Interviewer: The target is the DUF2019 domain-containing protein from Actinomycetes, and the binder is a 64-residue minibinder.
Target sequence: MAHWPKLPGPVPVRHGRSPPDRVRSAAVTPPTASNGPEVEVLLARYQRALEDWDESQDNPTEANARFDAAHGLAKQLRQTKEGRAGIQALMEHPRPGVQLIAASDTLAWAPDRAVPILESLESGSGLHAVSAKYTLRSYRAGKLNLDW
Starting binder sequence: MPVAINVKPVPEHGDKEAAKELLEAEKKLGSEEEKKYIDYILEKLDKAENDEEVKKILKEAKNN

In silico complex, binder last:
């Protein structure tokens, strides 16, 4: 059973030697390699924003704010392989609204994975089915803009 | 108090027919205030002559 990306668990196992950072924080230890803000943190925020967006459909001001936040995070996340993979995994999220937006974002780099998800949503009912229909239409016409 | 429109990803592309269909679907679920505001926006969309006017109408509705 797939589970959704969450914030990382406890920090990695401590190294056998850990010099104190207080001595010279800028120069004492080389930074542990990681890409900027943890992709896992950005992905958790993206998932939360989409869940909040999907739960606020009767509150347009809140829904718009949550959608804009998710959109901004998607632009950051898709810049790395890890971020793209995280968005793709959310196409299997149990909420159709999260599936919809994750699949729409995935069209930018993996349409073969995203299109079947959007077609499945389109065959359903309600606002998300209408959105999936027109997202696919815009994509197929070469008019989809994900850089707004 | 003004009522904002819930703007889905598709209207950001200026597709008038998509925007109208989404607003009609949203209207069925909305409060009476939202229904009236959506009707006002649908009327403005009917008069729009190009994609840029559609995007402008929806952006104003999103922020209002």
């Amino acid at each position: 059973m797939a589970h959704w990306p969450k914030l990382p668990g406890p920090v990695p196992v401590r190294h056998g030697r850990s010099p104190p950072d207080r001595v010279r924080s800028a120069a004492v230890t080389p930074p542990t390699a990681s890409n900027g803000p943890e992709v896992e943190v950005l992905l958790a925020r993206y998932q939360r924003a989409l869940e909040d967006w999907d739960e606020s459909q009767d509150n347009p001001t809140e829904a718009n704010a949550r959608f804009d936040a998710a959109h901004g995070l998607a632009k950051q996340l898709r810049q790395t392989k890890e971020g793209r993979a995280g968005i793709q995994a959310l196409m299997e999220h149990p909420r159709p609204g999260v599936q919809l937006i994750a699949a729409s974002d995935t069209l930018a780099w993996a349409p073969d994975r995203a299109v079947p998800i959007l077609e499945s949503l389109e065959s359903g009912s309600g606002l998300h089915a209408v959105s999936a229909k027109y997202t696919l239409r815009s994509y197929r016409a070469g008019k989809l803009n994900l850089d707004w | 108090m003004p009522v904002a429109i819930n703007v889905k990803p598709v209207p950001e592309h200026g597709d008038k027919e998509a925007a109208k269909e989404l607003l009609e679907a949203e209207k069925k679920l909305g409060s009476e205030e939202e229904k009236k505001y959506i009707d006002y926006i649908l009327e403005k969309l009917d008069k729009a002559e190009n994609d840029e006017e559609v995007k402008k109408i929806l952006k104003e509705a999103k922020n209002n």
Every effect on binding described here comes from a structure prediction model, not from a laboratory measurement. The first round makes three edits to the binder: A4R and I5H in the loop near its start, and E26K in helix 2. What do the old residues do, and what follows?

Designer: In the starting design, A4 rests against the target's P60, the backbone of I5 hydrogen-bonds to N64, and E26 only grazes P60 and L127. With the three edits together, predicted binding is weaker, so the starting design remains the current lead. The model doesn't settle on a trustworthy placement for the variant, so its new contacts can't be read. One possible reason is that a bulky, charged arginine suits the spot beside P60 less well than a small alanine, but the round can't separate the three edits.

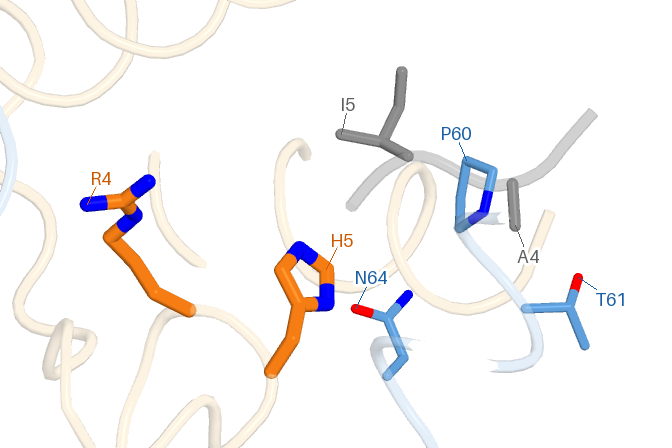
Close-up of A4R and I5H laid onto the earlier design's pose, with the old side chains gray, the new ones orange and the target's P60, T61 and N64 blue. Throughout, dashed lines are the polar contacts of just the one model drawn; the description keeps to bonds found in a majority of the models.

Interviewer: Next, A4V, K8V and L22M go into the starting design. Position 8 is in helix 1 and position 22 in helix 2. What is at stake?

Designer: A4 touches P60, K8 lies against W53, and L22 sits on V130 and S131. The edits are expected to leave affinity about where it was, and the lead stays. V4 still meets P60, and M22 still covers V130 and S131. V8 merely skims W53 and S131, while the unedited E26 now reaches L127. My inference is that positions 4 and 22 accept these swaps because one nonpolar side chain replaces another.

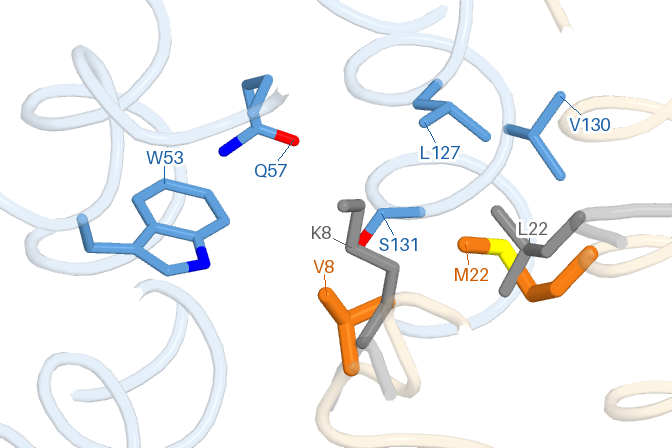
Close-up of K8V and L22M, with the target's W53, Q57, L127, V130 and S131.

Interviewer: K8V returns, this time with D15M, in the loop after helix 1, and E34Y, in helix 3. What do those residues touch beforehand?

Designer: K8 is on W53, D15 has fleeting contact with Y134 and R137, and E34 lies against P60. Predicted binding is essentially unchanged, so none of these edits is carried forward. The binder shifts on the target: V8 now meets T135, M15 finds no lasting partner, and Y34 keeps P60. E12 loses its contact with W148. Perhaps the aromatic ring at 34 adds little because the glutamate already covers P60.

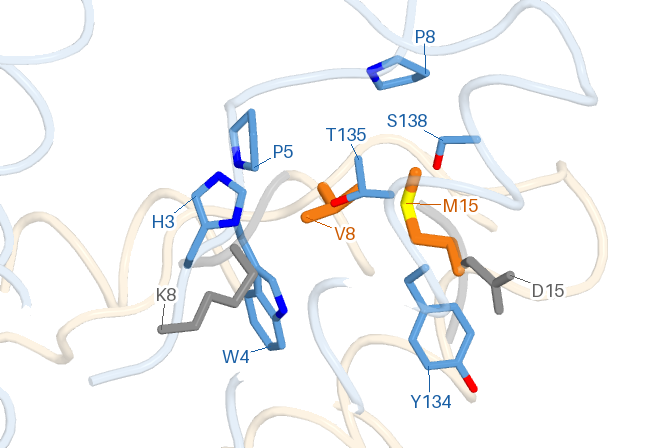
Close-up of K8V and D15M, with the old binder laid onto the new pose and the target's H3, W4, P5, P8, Y134, T135 and S138.

Interviewer: Now a single edit in helix 2: E21D, which keeps the negative charge but shortens the side chain. What does E21 hold on to?

Designer: It forms a salt bridge with K133, and it both hydrogen-bonds to Y134 and packs against it. The shorter acid is expected to enhance affinity, and E21D joins the current lead. D21 keeps both contacts with Y134 but gives up the salt bridge, while H13 gains a hydrogen bond to S138. The contacts don't fully explain the gain. At most, they suggest that the partnership with Y134 matters more here than the one with K133.

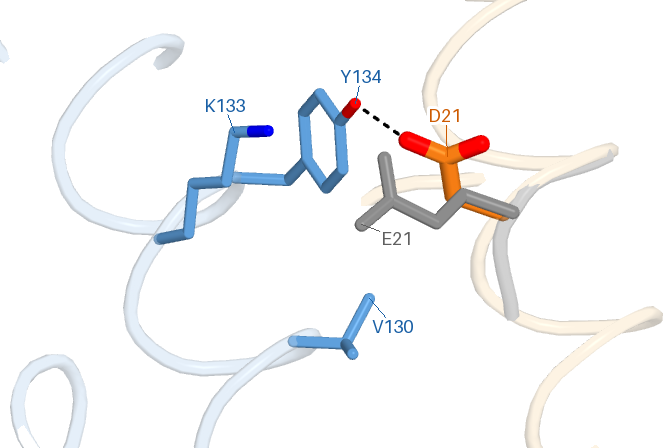
Close-up of E21D, with the target's V130, K133 and Y134.

Interviewer: The lead now carries D21. The next edit is G30V, in the loop between helices 2 and 3. Does G30 do anything at the interface?

Designer: Nothing steady. Filling the position pays off in the model: predicted binding is stronger, and V30 is kept. The valine lies against D58 and P60. Nearby, L29 picks up Q57 and E34 touches P60, while P9 reaches W148. The H13 bond to S138 disappears. The likely reason is simple: glycine has no side chain to offer, and valine brings a nonpolar one to P60.

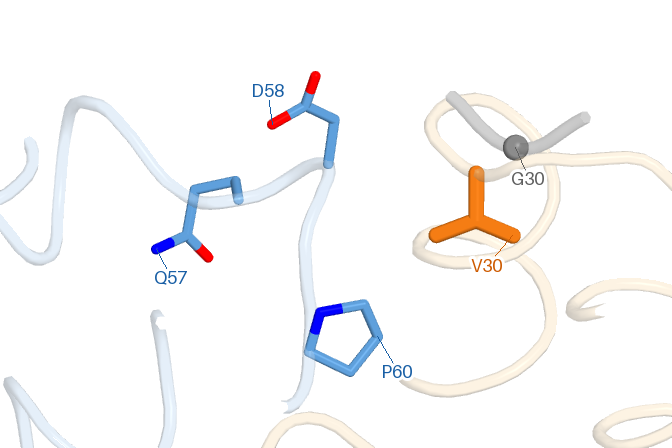
Close-up of G30V, with the target's Q57, D58 and P60.

Interviewer: With V30 in place, three edits arrive together: K8N in helix 1, E34N in helix 3 and K62R in helix 4. What are they replacing?

Designer: In this lead, K8 packs against W53, L127 and S131 and hydrogen-bonds to Q57. E34 sits on P60. K62 touches N64 and forms a salt bridge with D68. As a set, the edits are expected to enhance affinity, so all three are carried forward. N8 turns to N64, with a hydrogen bond, and to F67. N34 stays on P60. R62 keeps both of K62's contacts and adds a backbone hydrogen bond to N64. In exchange, V7 loses its own backbone bond to N64, and P9 leaves W148. Arginine preserves the positive charge facing D68, which may help, but no single edit can claim the gain.

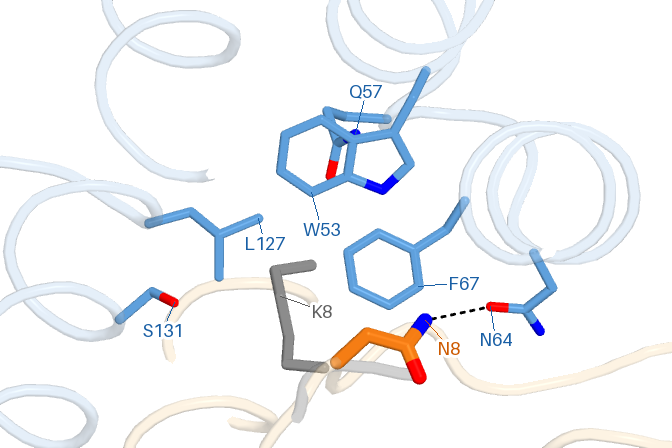
Close-up of K8N, with the target's W53, Q57, N64, F67, L127 and S131.

Interviewer: The following round is N6D alone, in the opening loop. What does N6 contribute?

Designer: A hydrogen bond to Q57, plus packing against P60 and A63. Swapping it makes no real difference to predicted binding, and N6 stays in the lead. D6 hydrogen-bonds to W53 and packs against W53 and F67 as the pose moves, and R62 loses its backbone bond to N64. New contacts and lost ones may roughly cancel.

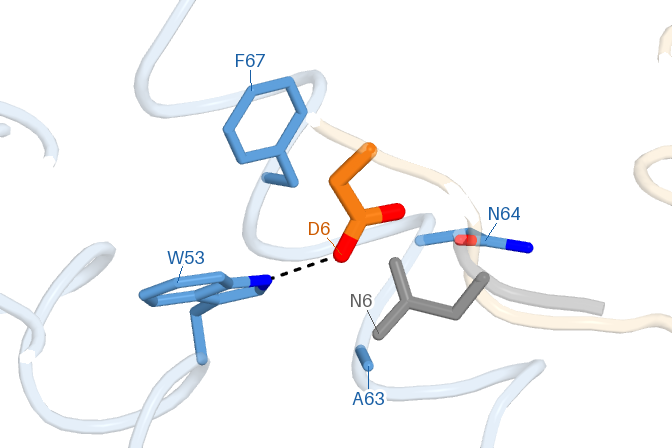
Close-up of N6D, with the old binder laid onto the new pose and the target's W53, A63, N64 and F67.

Interviewer: And H13T, near the end of helix 1?

Designer: H13 only brushes S138 and K143 in this lead. Affinity is expected to hold steady, and the histidine is retained. T13 brushes the same two residues, so a side chain with so little contact probably has little to lose.

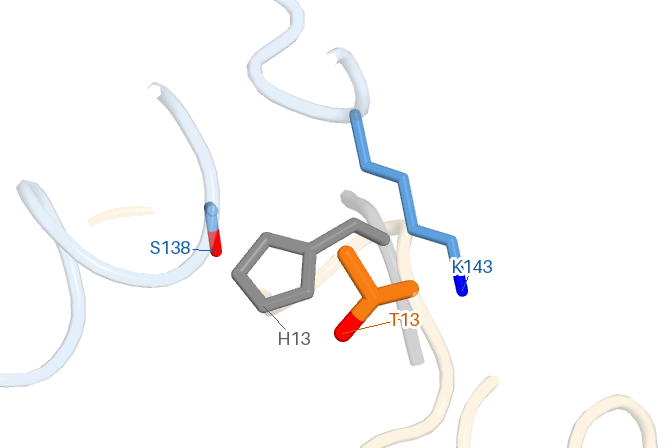
Close-up of H13T, with the target's S138 and K143.

Interviewer: N6D comes back alongside V7Q, at the start of helix 1, and D51E in helix 4. What are their starting contacts?

Designer: N6 has its bond to Q57 and its packing on P60 and A63, while V7 and D51 have no steady contacts. The combination leaves predicted binding level with the lead, which doesn't change. D6 meets F67, Q7 lies on W148, and E51 just reaches K143. The pose shifts, so P2 gains P60 and T61, and the backbone of V3 bonds to N64. I5 gives up its backbone bond to N64, and N8 loses both N64 and F67. It looks like one set of contacts traded for another.

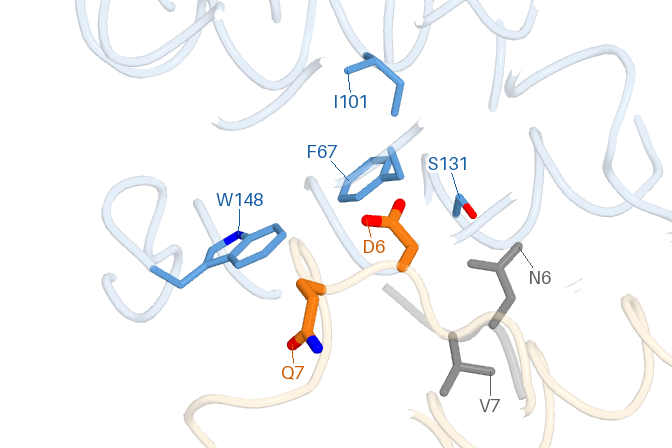
Close-up of N6D and V7Q, with the old binder laid onto the new pose and the target's F67, I101, S131 and W148.

Interviewer: Position 9 in helix 1 is next, with P9K on its own. What is the proline doing?

Designer: Very little: it has light contact with F67, S131 and T135. The lysine is predicted to bind about as well, so P9 remains. K9 packs against F67, but N8 loses its hydrogen bond to N64, which may offset that contact.

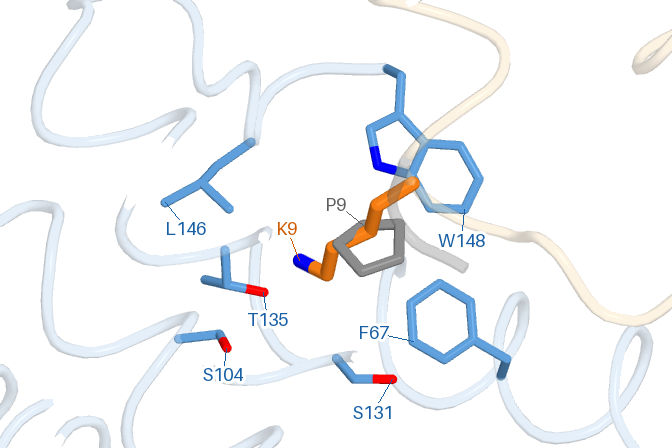
Close-up of P9K, with the target's F67, S104, S131, T135, L146 and W148.

Interviewer: What about a greasy side chain at the same place, P9I?

Designer: The starting point is the same light contact. Again, no clear change in affinity is expected, and the proline stays. I9 reaches F67, L100 and I101, but the pose shifts and E12 comes away from W148. Extra nonpolar contact at 9 may not be enough if it costs contact elsewhere.

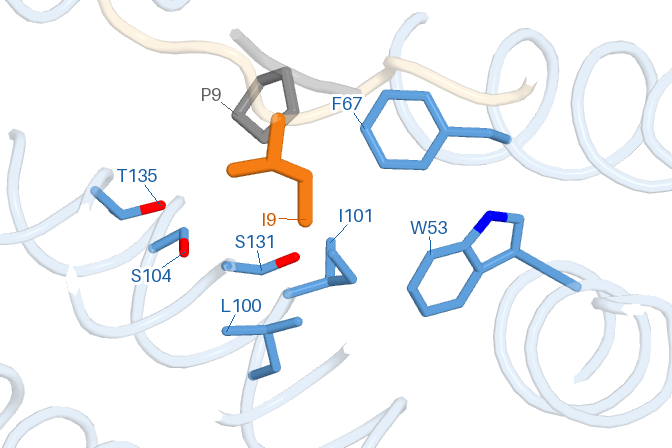
Close-up of P9I, with the target's W53, F67, L100, I101, S104, S131 and T135.

Interviewer: Then three aspartates at once: P9D and E12D in helix 1, and A25D in helix 2. What do they displace?

Designer: P9 has its light contacts, E12 lies on W148, and A25 sits against L127. Predicted binding is far weaker, and the lead is untouched. Yet the model shows plenty of new contacts. D9 bonds to S138 and packs on L144 and N145. D25 forms a salt bridge with K133, hydrogen-bonds to Y134 and packs on V130 and Y134. D12 barely meets N145 and W148. The pose moves, bringing M1 and P2 onto P60, and P2 onto T61 as well. N6 loses P60, N8 its bond to N64, and E17 its bond to Y134. A charged side chain replacing A25 beside nonpolar L127 is a plausible culprit, but the edits can't be told apart.

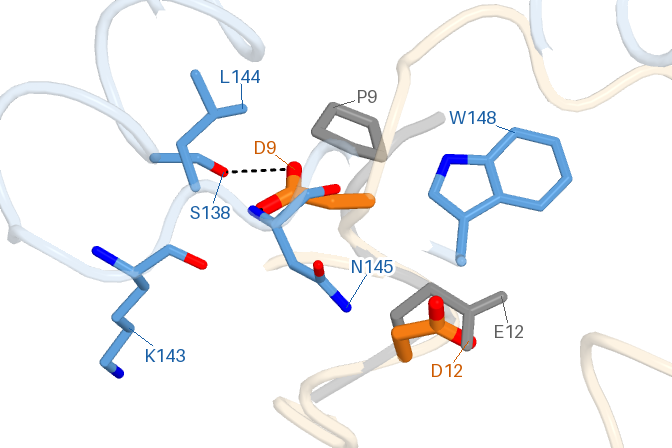
Close-up of P9D and E12D, with the old binder laid onto the new pose and the target's S138, K143, L144, N145 and W148.

Interviewer: E12Q tests position 12 alone. Does the charge matter there?

Designer: E12 packs against W148, and so does Q12. The edit is predicted to be neutral, so E12 stays. The contact with W148 seems not to depend on a negative charge.

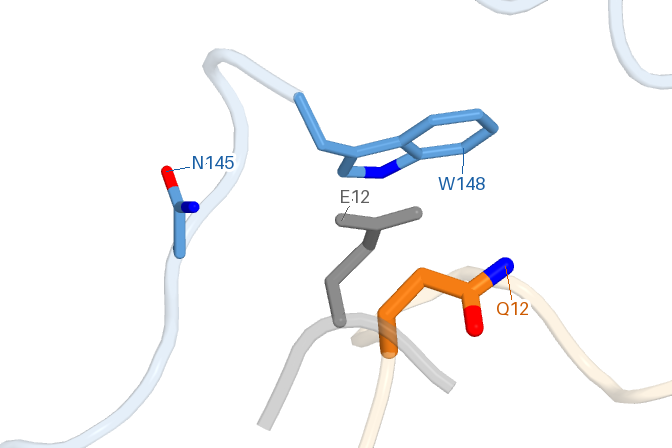
Close-up of E12Q, with the target's N145 and W148.

Interviewer: N6D and P9K now appear together, joined by P11A, also in helix 1. What does the lead have at those positions?

Designer: N6 bonds to Q57 and packs on P60 and A63, P9 has its light contacts, and P11 touches nothing steadily. Together, the edits are expected to enhance affinity, and all three enter the lead. K9 now packs on S131, Y134 and T135 and hydrogen-bonds to T135, while D6 sits on F67. A11 still makes no steady contact. P2 gains T61, V3 a backbone bond to N64, and A4 contact with P60. N8 loses N64 and F67, and R62 its backbone bond to N64. N6D and P9K are each neutral alone, so the gain may come from their combination or from P11A, which is never tried by itself.

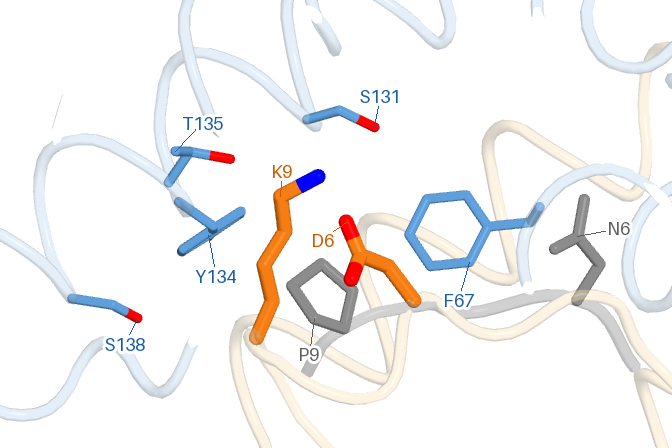
Close-up of P9K and N6D, with the old binder laid onto the new pose and the target's F67, S131, Y134, T135 and S138.

Interviewer: From that lead, R62Y puts an aromatic ring in helix 4. What does R62 hold?

Designer: It packs on N64 and forms a salt bridge with D68. The tyrosine is expected to reduce affinity, so R62 stays. Y62 keeps N64 and hydrogen-bonds to D68, but V7 loses W148 and N8 loses L144. The likely cost is the positive charge, since tyrosine can't replace the salt bridge to D68.

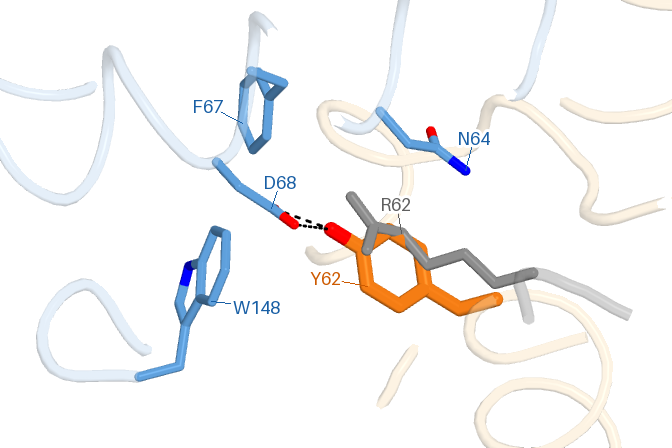
Close-up of R62Y, with the target's N64, F67, D68 and W148.

Interviewer: Another trio: K9H, L22A and V30A. What is each residue doing beforehand?

Designer: K9 packs on S131, Y134 and T135 and hydrogen-bonds to T135. L22 covers V130 and S131, and V30 lies on D58. Predicted binding is far weaker, and the lead stands. H9 moves to F67 and L146, A22 only skims L127 and V130, and A30 touches nothing steadily. The pose shifts, and H13 gains L144 and N145, including a side-chain hydrogen bond to N145's backbone. V7 loses W148, and N8 loses L144. Trimming two nonpolar side chains probably hurts, though K9H may share the blame.

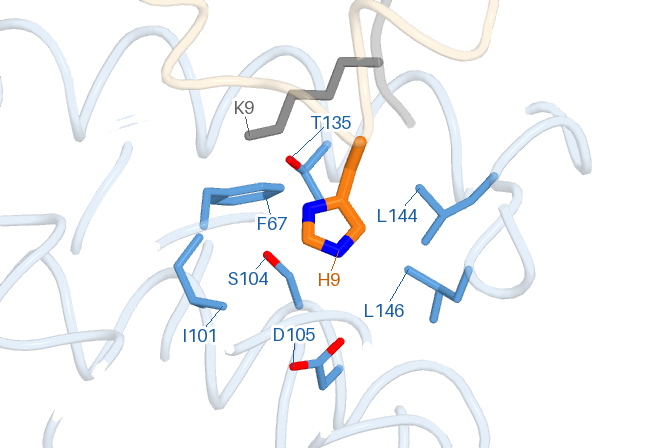
Close-up of K9H, with the target's F67, I101, S104, D105, T135, L144 and L146.

Interviewer: So which design finishes on top?

Designer: The one from the N6D, P9K and P11A round, which also carries K8N, E21D, G30V, E34N and K62R. Its predicted binding is far stronger than the starting design's.
Final binder sequence: MPVAIDVNKVAEHGDKEAAKDLLEAEKKLVSEENKKYIDYILEKLDKAENDEEVKKILKEARNN

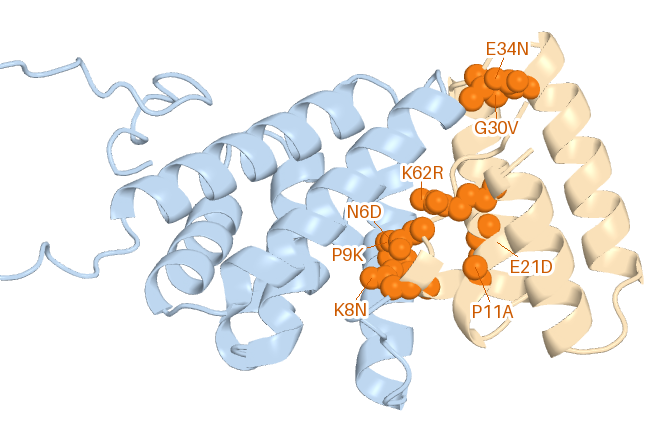
The whole final complex, with the target pale blue, the binder pale orange and the side chains that differ from the start shown as orange spheres.

Interviewer: What does this target want from a binder, then?

Designer: The predictions favor a nonpolar strip along helix 2. L22 covers V130 and S131, and A25 and L29 meet L127. Methionine seems acceptable at 22, while alanine there, or aspartate at 25, appears only in sets that are far weaker. At 21, a short acid facing Y134 is the clearest choice, because E21D helps alone. At 30, valine beats glycine on its own, and cutting it back to alanine belongs to a losing set.

At 62, the predictions favor a positive charge for D68: tyrosine alone weakens binding, although arginine's edge over lysine isn't isolated. In the opening loop, a small nonpolar residue at 4 suits P60, and arginine there is a doubtful choice. Position 9 depends on its surroundings. Lysine works alongside D6 and A11, yet is neutral alone, as is isoleucine. Positions 12 and 13 tolerate the single swaps tried, so they look like poor places to seek large gains.

The main thing to avoid is judging an edit by its new polar contacts alone: the aspartate trio gains several and is still predicted to bind far less well.